The binder covered a surface of phospholipase D, from Pseudomonadota, where loops carrying charged side chains ran beside a greasy patch formed by helical residues and the end of the chain. The binder was a miniprotein of 63 residues that presented two helices to this surface. Structures and outcomes alike were computed, so every statement about binding is a prediction with no measured affinity behind it.

Target sequence: MKKSSLRILPLLSLALLFTTSAPAFEQAQDIRSHAAAVSGTVQVLFTPEDDATGQIVQAIEHAQRQVLVQTFSFTSREISEALISAKQRGVDVRVVTDADQIRRMERSKVPTVAAGGVPVFVDSLHDSAHNKVMVIDAGSANPVVITGSFNFTHAAQFKNAENLLIFRGNRELTAAYLENWLRHREHSQPLVK

Starting binder sequence: MKEFMKQMYKNLAKIIILKYGRMIKKALKEGDKEKAKKLYEKLIKSLKFNKESYEEWKKKQKQ

Each mutant was made from, and compared with, the best design so far, called the incumbent. All replacements were in the binder.

## Mutant 1: positions 5, 19 and 20

The first mutant had phenylalanine in place of Met5, threonine in place of Lys19 and arginine in place of Tyr20. It was expected to be a much weaker binder, and its placement was uncertain. Met5 had rested on the target's Pro111, while Tyr20 only grazed Asp100. Lys19 had formed a salt bridge with the target's Asp100 and a hydrogen bond to the backbone of Asp127. Short, uncharged threonine probably could not substitute, although the three effects were inseparable.

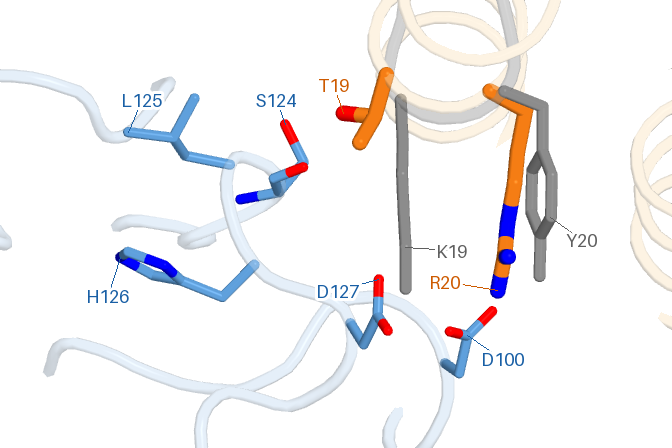
Thr19 and Arg20, overlaid on the earlier pose near the target's Asp100 and Asp127, with old side chains gray, new ones orange and target residues blue. Only one of the repeated predictions is pictured each time, with dashes for its possible hydrogen bonds; the description keeps to bonds found in a majority of the models.

## Mutant 2: positions 11 and 20

Aspartate in place of Asn11, together with leucine in place of Tyr20, was predicted to be deleterious. No reliable complex emerged. Asn11 had hydrogen-bonded to the backbone of the target's Leu191. Aspartate has a similar shape but lacks the amide's hydrogen bond donor, which may have mattered, as may the loss of the tyrosine.

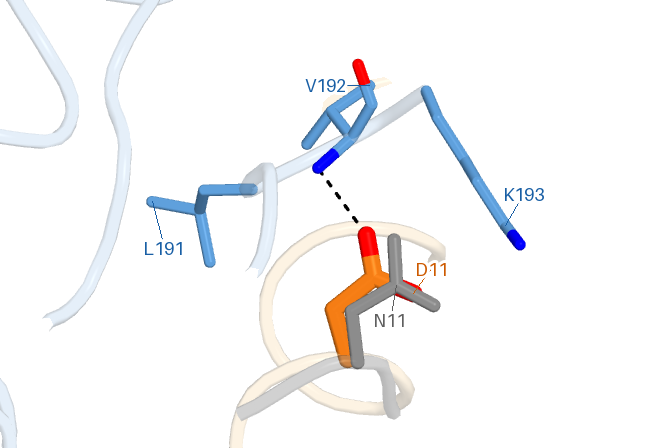
Aspartate in place of Asn11, beside the target's Leu191, Val192 and Lys193.

## Mutant 3: positions 12, 15 and 22

With glutamate in place of Leu12, phenylalanine in place of Ile15 and aspartate in place of Arg22, a far weaker binder was expected. The model could not position it with confidence. Leu12 had lain against the target's Ile102, Ile15 against Val122 and Gln189, and Arg22 had hydrogen-bonded to the backbone of Ser124 and Leu125. A buried charge, an oversized ring and a lost donor were all plausible causes.

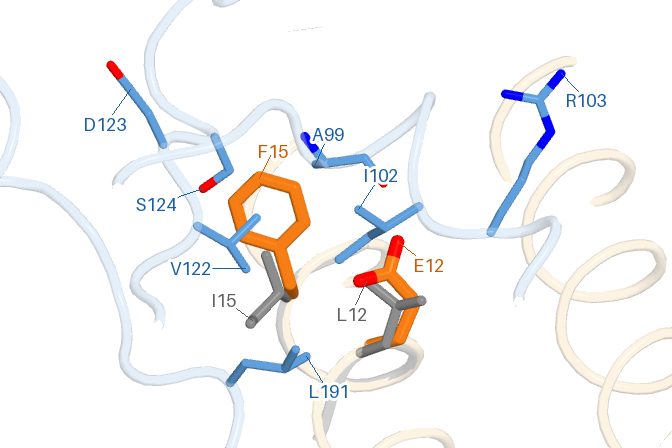
Glu12 and Phe15, overlaid on the earlier pose near the target's Ile102 and Val122.

## Mutant 4: positions 4 and 60

Tyrosine in place of Phe4 and arginine in place of Lys60 were jointly predicted to be deleterious, leaving the binding mode unresolved. Phe4 had covered the target's Ala114, Ala115 and Val192, and Lys60 had paired with Glu106. Since arginine kept the charge, a hydroxyl on that nonpolar patch was the likelier problem, though it was never tested alone.

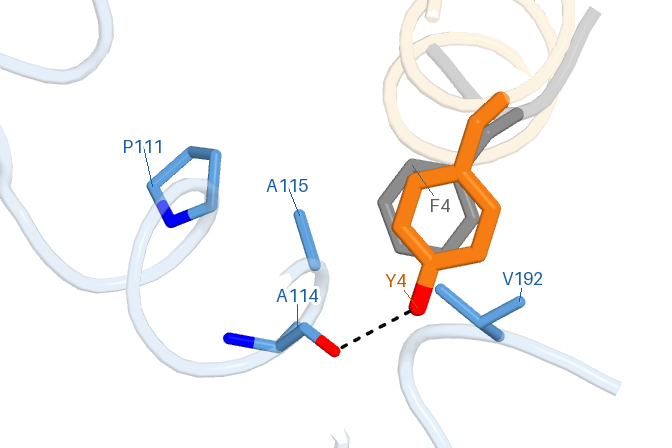
Tyrosine in place of Phe4, with the target's Ala114, Ala115 and Val192.

## Mutant 5: positions 8, 11 and 22

This mutant combined leucine in place of Met8, proline in place of Asn11 and tyrosine in place of Arg22. The set was predicted to be strongly deleterious and gave no dependable pose. Met8 had nestled among the target's Met105, Pro111, Leu191 and Val192. Proline lacks a backbone NH and may have disrupted the first helix, while the backbone bonds made by Asn11 and Arg22 were also at risk.

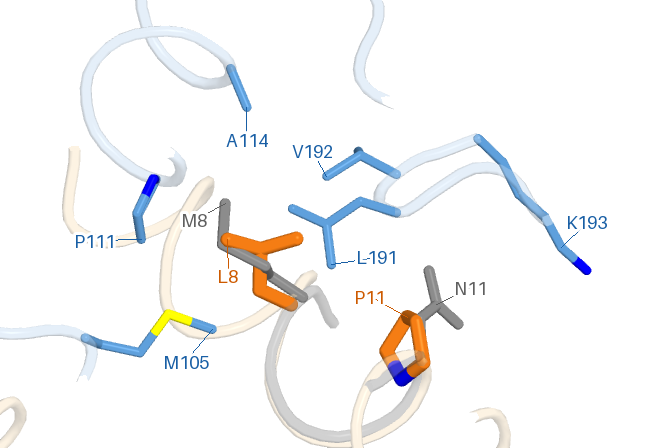
Leu8 and Pro11, overlaid on the earlier pose near the target's Met105, Pro111 and Leu191.

## Mutant 6: positions 38, 39 and 49

Glutamate in place of Lys38, histidine in place of Leu39 and glutamate in place of Phe49 gave what was expected to be a stronger binder. It became the incumbent, with all three carried forward. Phe49 had leaned on the target's Arg103 and Arg104, whereas Glu49 formed a salt bridge with Arg103. Positions 38 and 39 made no lasting target contact before or after, so the new charge pair was the most plausible explanation. The gain came although the binder's Met8 and Tyr9 lost touch with the target's Met105.

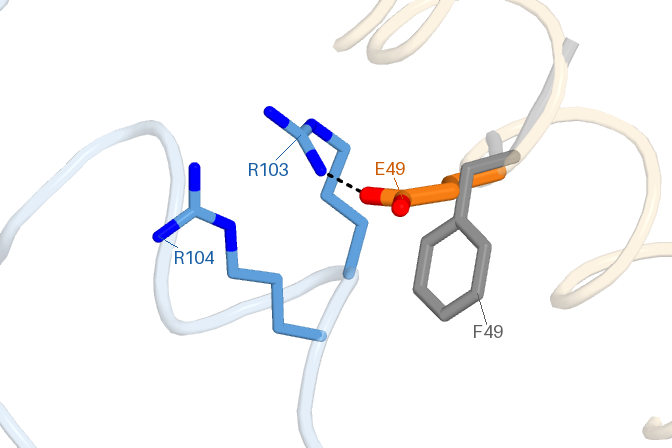
Glutamate in place of Phe49, beside the target's Arg103 and Arg104.

## Mutant 7: positions 11, 19 and 49

Next came lysine in place of Asn11, arginine in place of Lys19 and methionine in place of Glu49, a combination predicted to be highly deleterious. Its position on the target was unclear. Methionine could not keep the salt bridge with the target's Arg103, and lysine might have overshot the Leu191 backbone. Arginine preserved the charge facing Asp100, but perhaps not the fit.

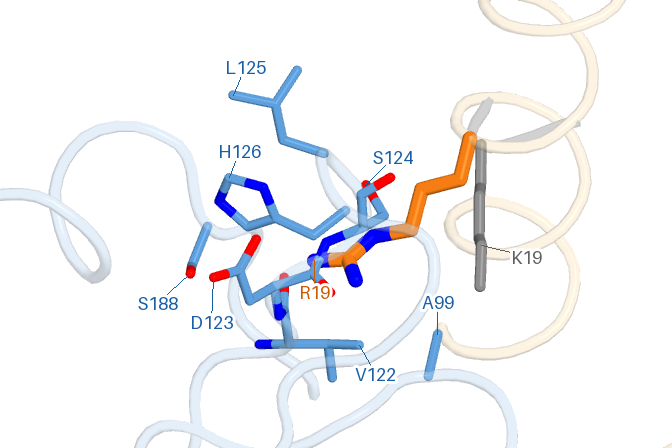
Arginine in place of Lys19, overlaid on the earlier pose near the target's Ser124, Leu125 and His126.

## Mutant 8: positions 15 and 20

A much weaker binder was expected with leucine in place of Ile15 and isoleucine in place of Tyr20. No convincing complex was obtained. In the incumbent, Tyr20 hydrogen-bonded to the target's Asp100, which an isoleucine side chain cannot do. Leucine branches farther from the backbone than isoleucine and may also have sat poorly on the target's Val122 and Gln189.

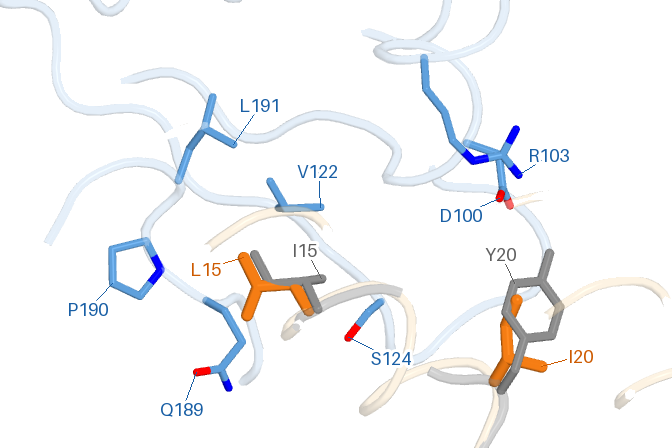
Leu15 and Ile20, overlaid on the earlier pose near the target's Asp100, Val122 and Gln189.

## Mutant 9: position 50

On its own, leucine in place of Asn50 was predicted to be strongly beneficial, and this mutant became the incumbent. Asparagine had scarcely reached the target's Arg103, but leucine packed against it. Arginine has a nonpolar stalk beneath its charged tip, and covering that stalk probably complemented the salt bridge from Glu49. The binder's Met8 and Tyr9 also regained the target's Met105, and Leu12 reached Ala99, although a hydrogen bond from the binder's Ser46 to Arg103 was among the contacts lost.

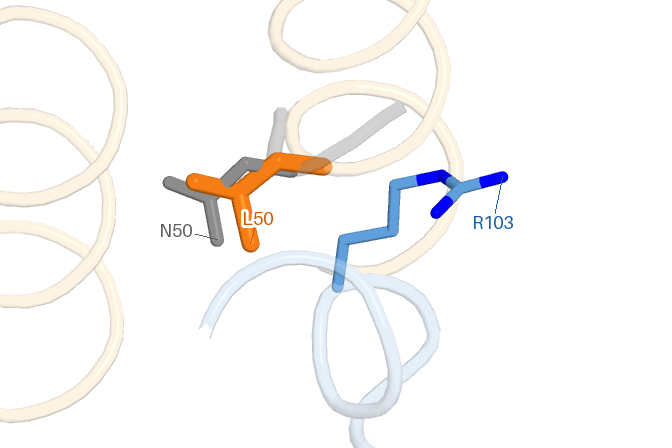
Leucine in place of Asn50, with the target's Arg103.

## Mutant 10: positions 22, 46 and 53

Tyrosine in place of Arg22, tryptophan in place of Ser46 and lysine in place of Ser53 were together predicted to be very deleterious. Tyr22 lost the bond to the target's Ser124 backbone and hardly met Leu125. Trp46 traded a hydrogen bond with the target's Asp100 for packing on Arg103. Lys53 gained a salt bridge with the target's Glu106 but gave up serine's hydrogen bonds. The new contacts apparently did not repay the losses.

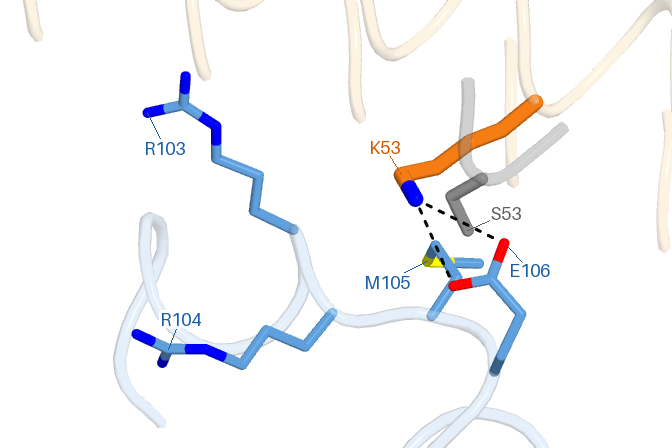
Lysine in place of Ser53, near the target's Arg104, Met105 and Glu106.

## Mutant 11: positions 38 and 49

The mutant with lysine in place of both Glu38 and Glu49 was expected to be a weaker binder. Position 38 remained away from the interface. Lys49 still lay against the target's Arg103, but like charges now met where the salt bridge had been, and the binder's Glu52 lost its pairing with Arg104. This supported the inference that the arginine pair favored acidic partners.

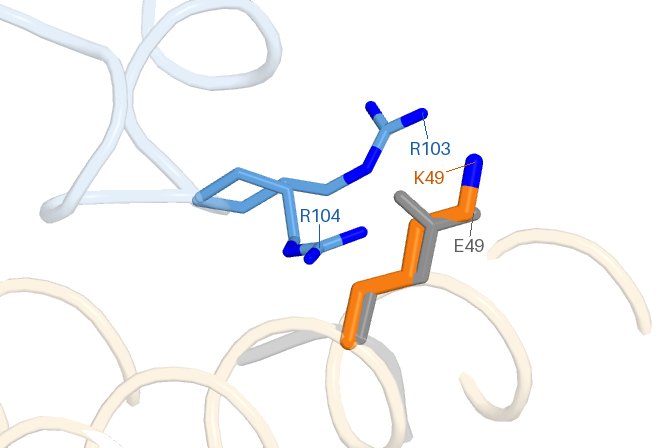
Lysine in place of Glu49, beside the target's Arg103 and Arg104.

## Mutant 12: positions 8, 46 and 53

Phenylalanine in place of Met8, isoleucine in place of Ser46 and glycine in place of Ser53 were predicted to be neutral overall, so the incumbent stayed. Phe8 kept methionine's partners and added the target's Val110 and Ala114. Ile46 exchanged a hydrogen bond for packing on the target's Asp100 and Arg103, while Gly53 made almost no contact. Gains may have offset losses, but neither serine appeared indispensable.

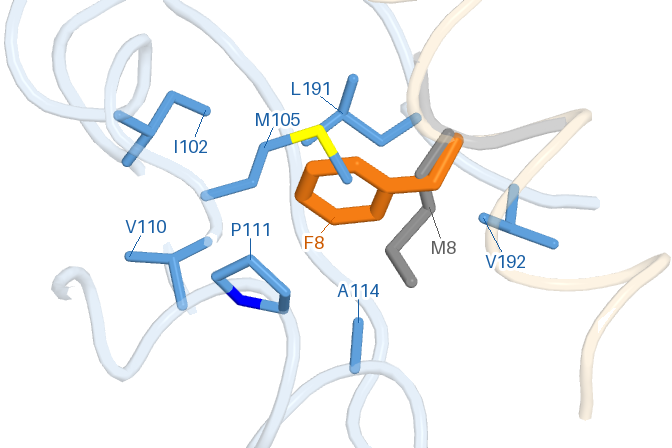
Phenylalanine in place of Met8, among the target's Met105, Val110, Pro111, Ala114, Leu191 and Val192.

## Mutant 13: position 7

Glutamate in place of Gln7 was predicted to be neutral and was not kept. Glutamine had only brushed the end of the target chain, whereas glutamate hydrogen-bonded to the backbone of Lys193. At such an edge, a new bond may merely replace one with water.

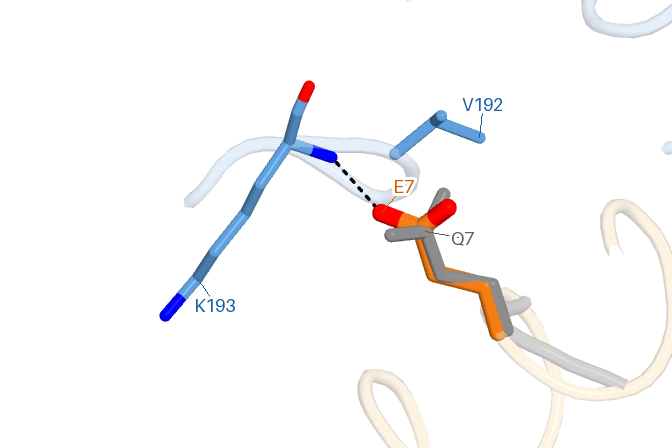
Glutamate in place of Gln7, with the target's Val192 and Lys193.

## Mutant 14: positions 4 and 23

With leucine in place of Phe4 and phenylalanine in place of Met23, the design was expected to be a stronger binder, and it took over as incumbent. Leu4 kept the target's Ala115 and Val192 but released Ala114, which the binder's Met8 now reached. Met23 had touched only the target's Asp127, whereas the ring of Phe23 spread across Leu125 and His126 as well. Either a better fit on the greasy patch or wider coverage of the loop could have been responsible.

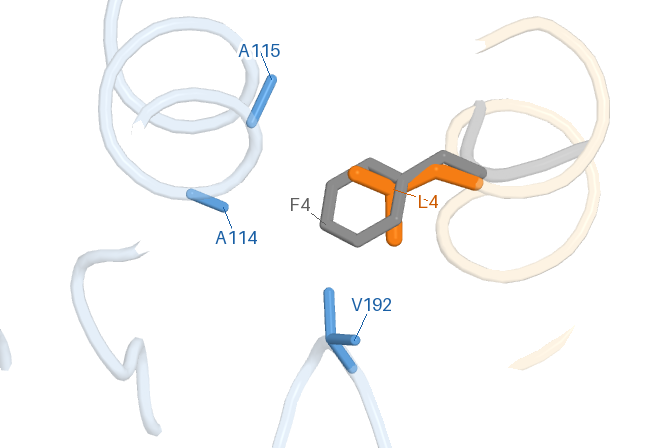
Leucine in place of Phe4, near the target's Ala114, Ala115 and Val192.

## Mutant 15: positions 11, 50 and 53

Serine in place of Asn11, threonine in place of Leu50 and alanine in place of Ser53 yielded what was expected to be a far weaker binder. Ser11 still bonded to the target's Leu191 backbone and added Pro190. Thr50, however, largely withdrew from the target's Arg103, and Ala53 lost the bonds to Met105 and Glu106. Because leucine alone had been predicted to help and glycine at 53 had been tolerated in mutant 12, position 50 was the leading suspect.

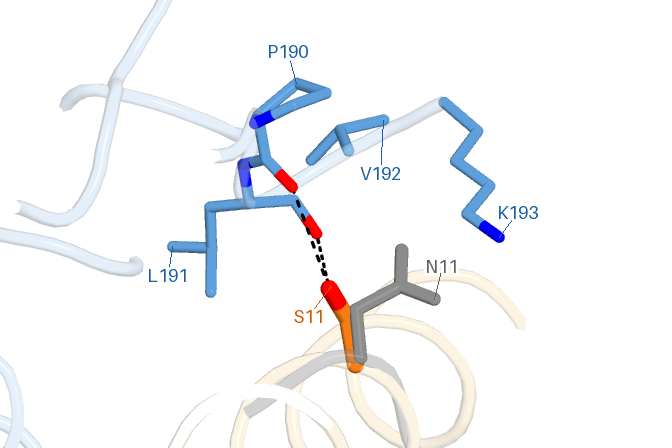
Serine in place of Asn11, beside the target's Pro190 and Leu191.

## Mutant 16: position 7

Glutamate in place of Gln7, tried on the newer incumbent, was again predicted to be neutral and was set aside. Here both side chains lay on the target's Val192 and bonded to the Lys193 backbone, so the charge seemed to add little.

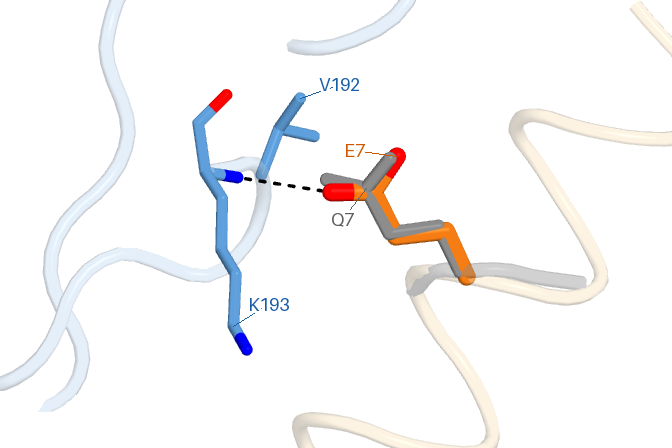
Glutamate in place of Gln7, near the target's Val192 and Lys193.

## What the target wanted

The best design was mutant 14, expected to be a much stronger binder than the starting sequence, with a confidently modelled interface. It carried Leu4, Phe23, Glu38, His39, Glu49 and Leu50.

Final binder sequence: MKELMKQMYKNLAKIIILKYGRFIKKALKEGDKEKAKEHYEKLIKSLKELKESYEEWKKKQKQ

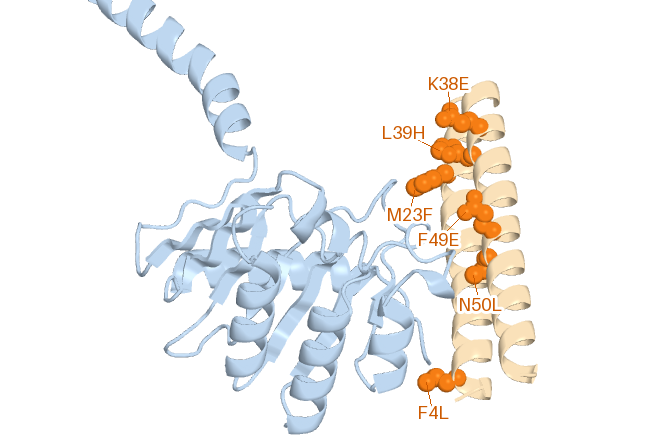
The final complex, with the target pale blue, the binder pale orange and side chains that differ from the start as orange spheres.

On the binder's first helix, the predictions favored nonpolar side chains at 4, 5, 8, 12 and 15, covering the target's Ile102, Met105, Pro111, Ala115, Val122 and Val192. They favored keeping the binder's Asn11 and Arg22 for bonds to the target backbone, and Lys19 and Tyr20 for the target's Asp100, with an aromatic ring at 23 over the neighboring loop. Most of these preferences rested on grouped replacements. Binder position 7 accepted glutamine or glutamate equally.

On the second helix, the predictions favored an acid at 49 and leucine at 50, meeting both the charge and the nonpolar stalk of the target's Arg103. They argued against a positive charge at 49, a small polar residue at 50, proline or buried charge in the first helix, and even conservative swaps among its hydrogen-bonding residues.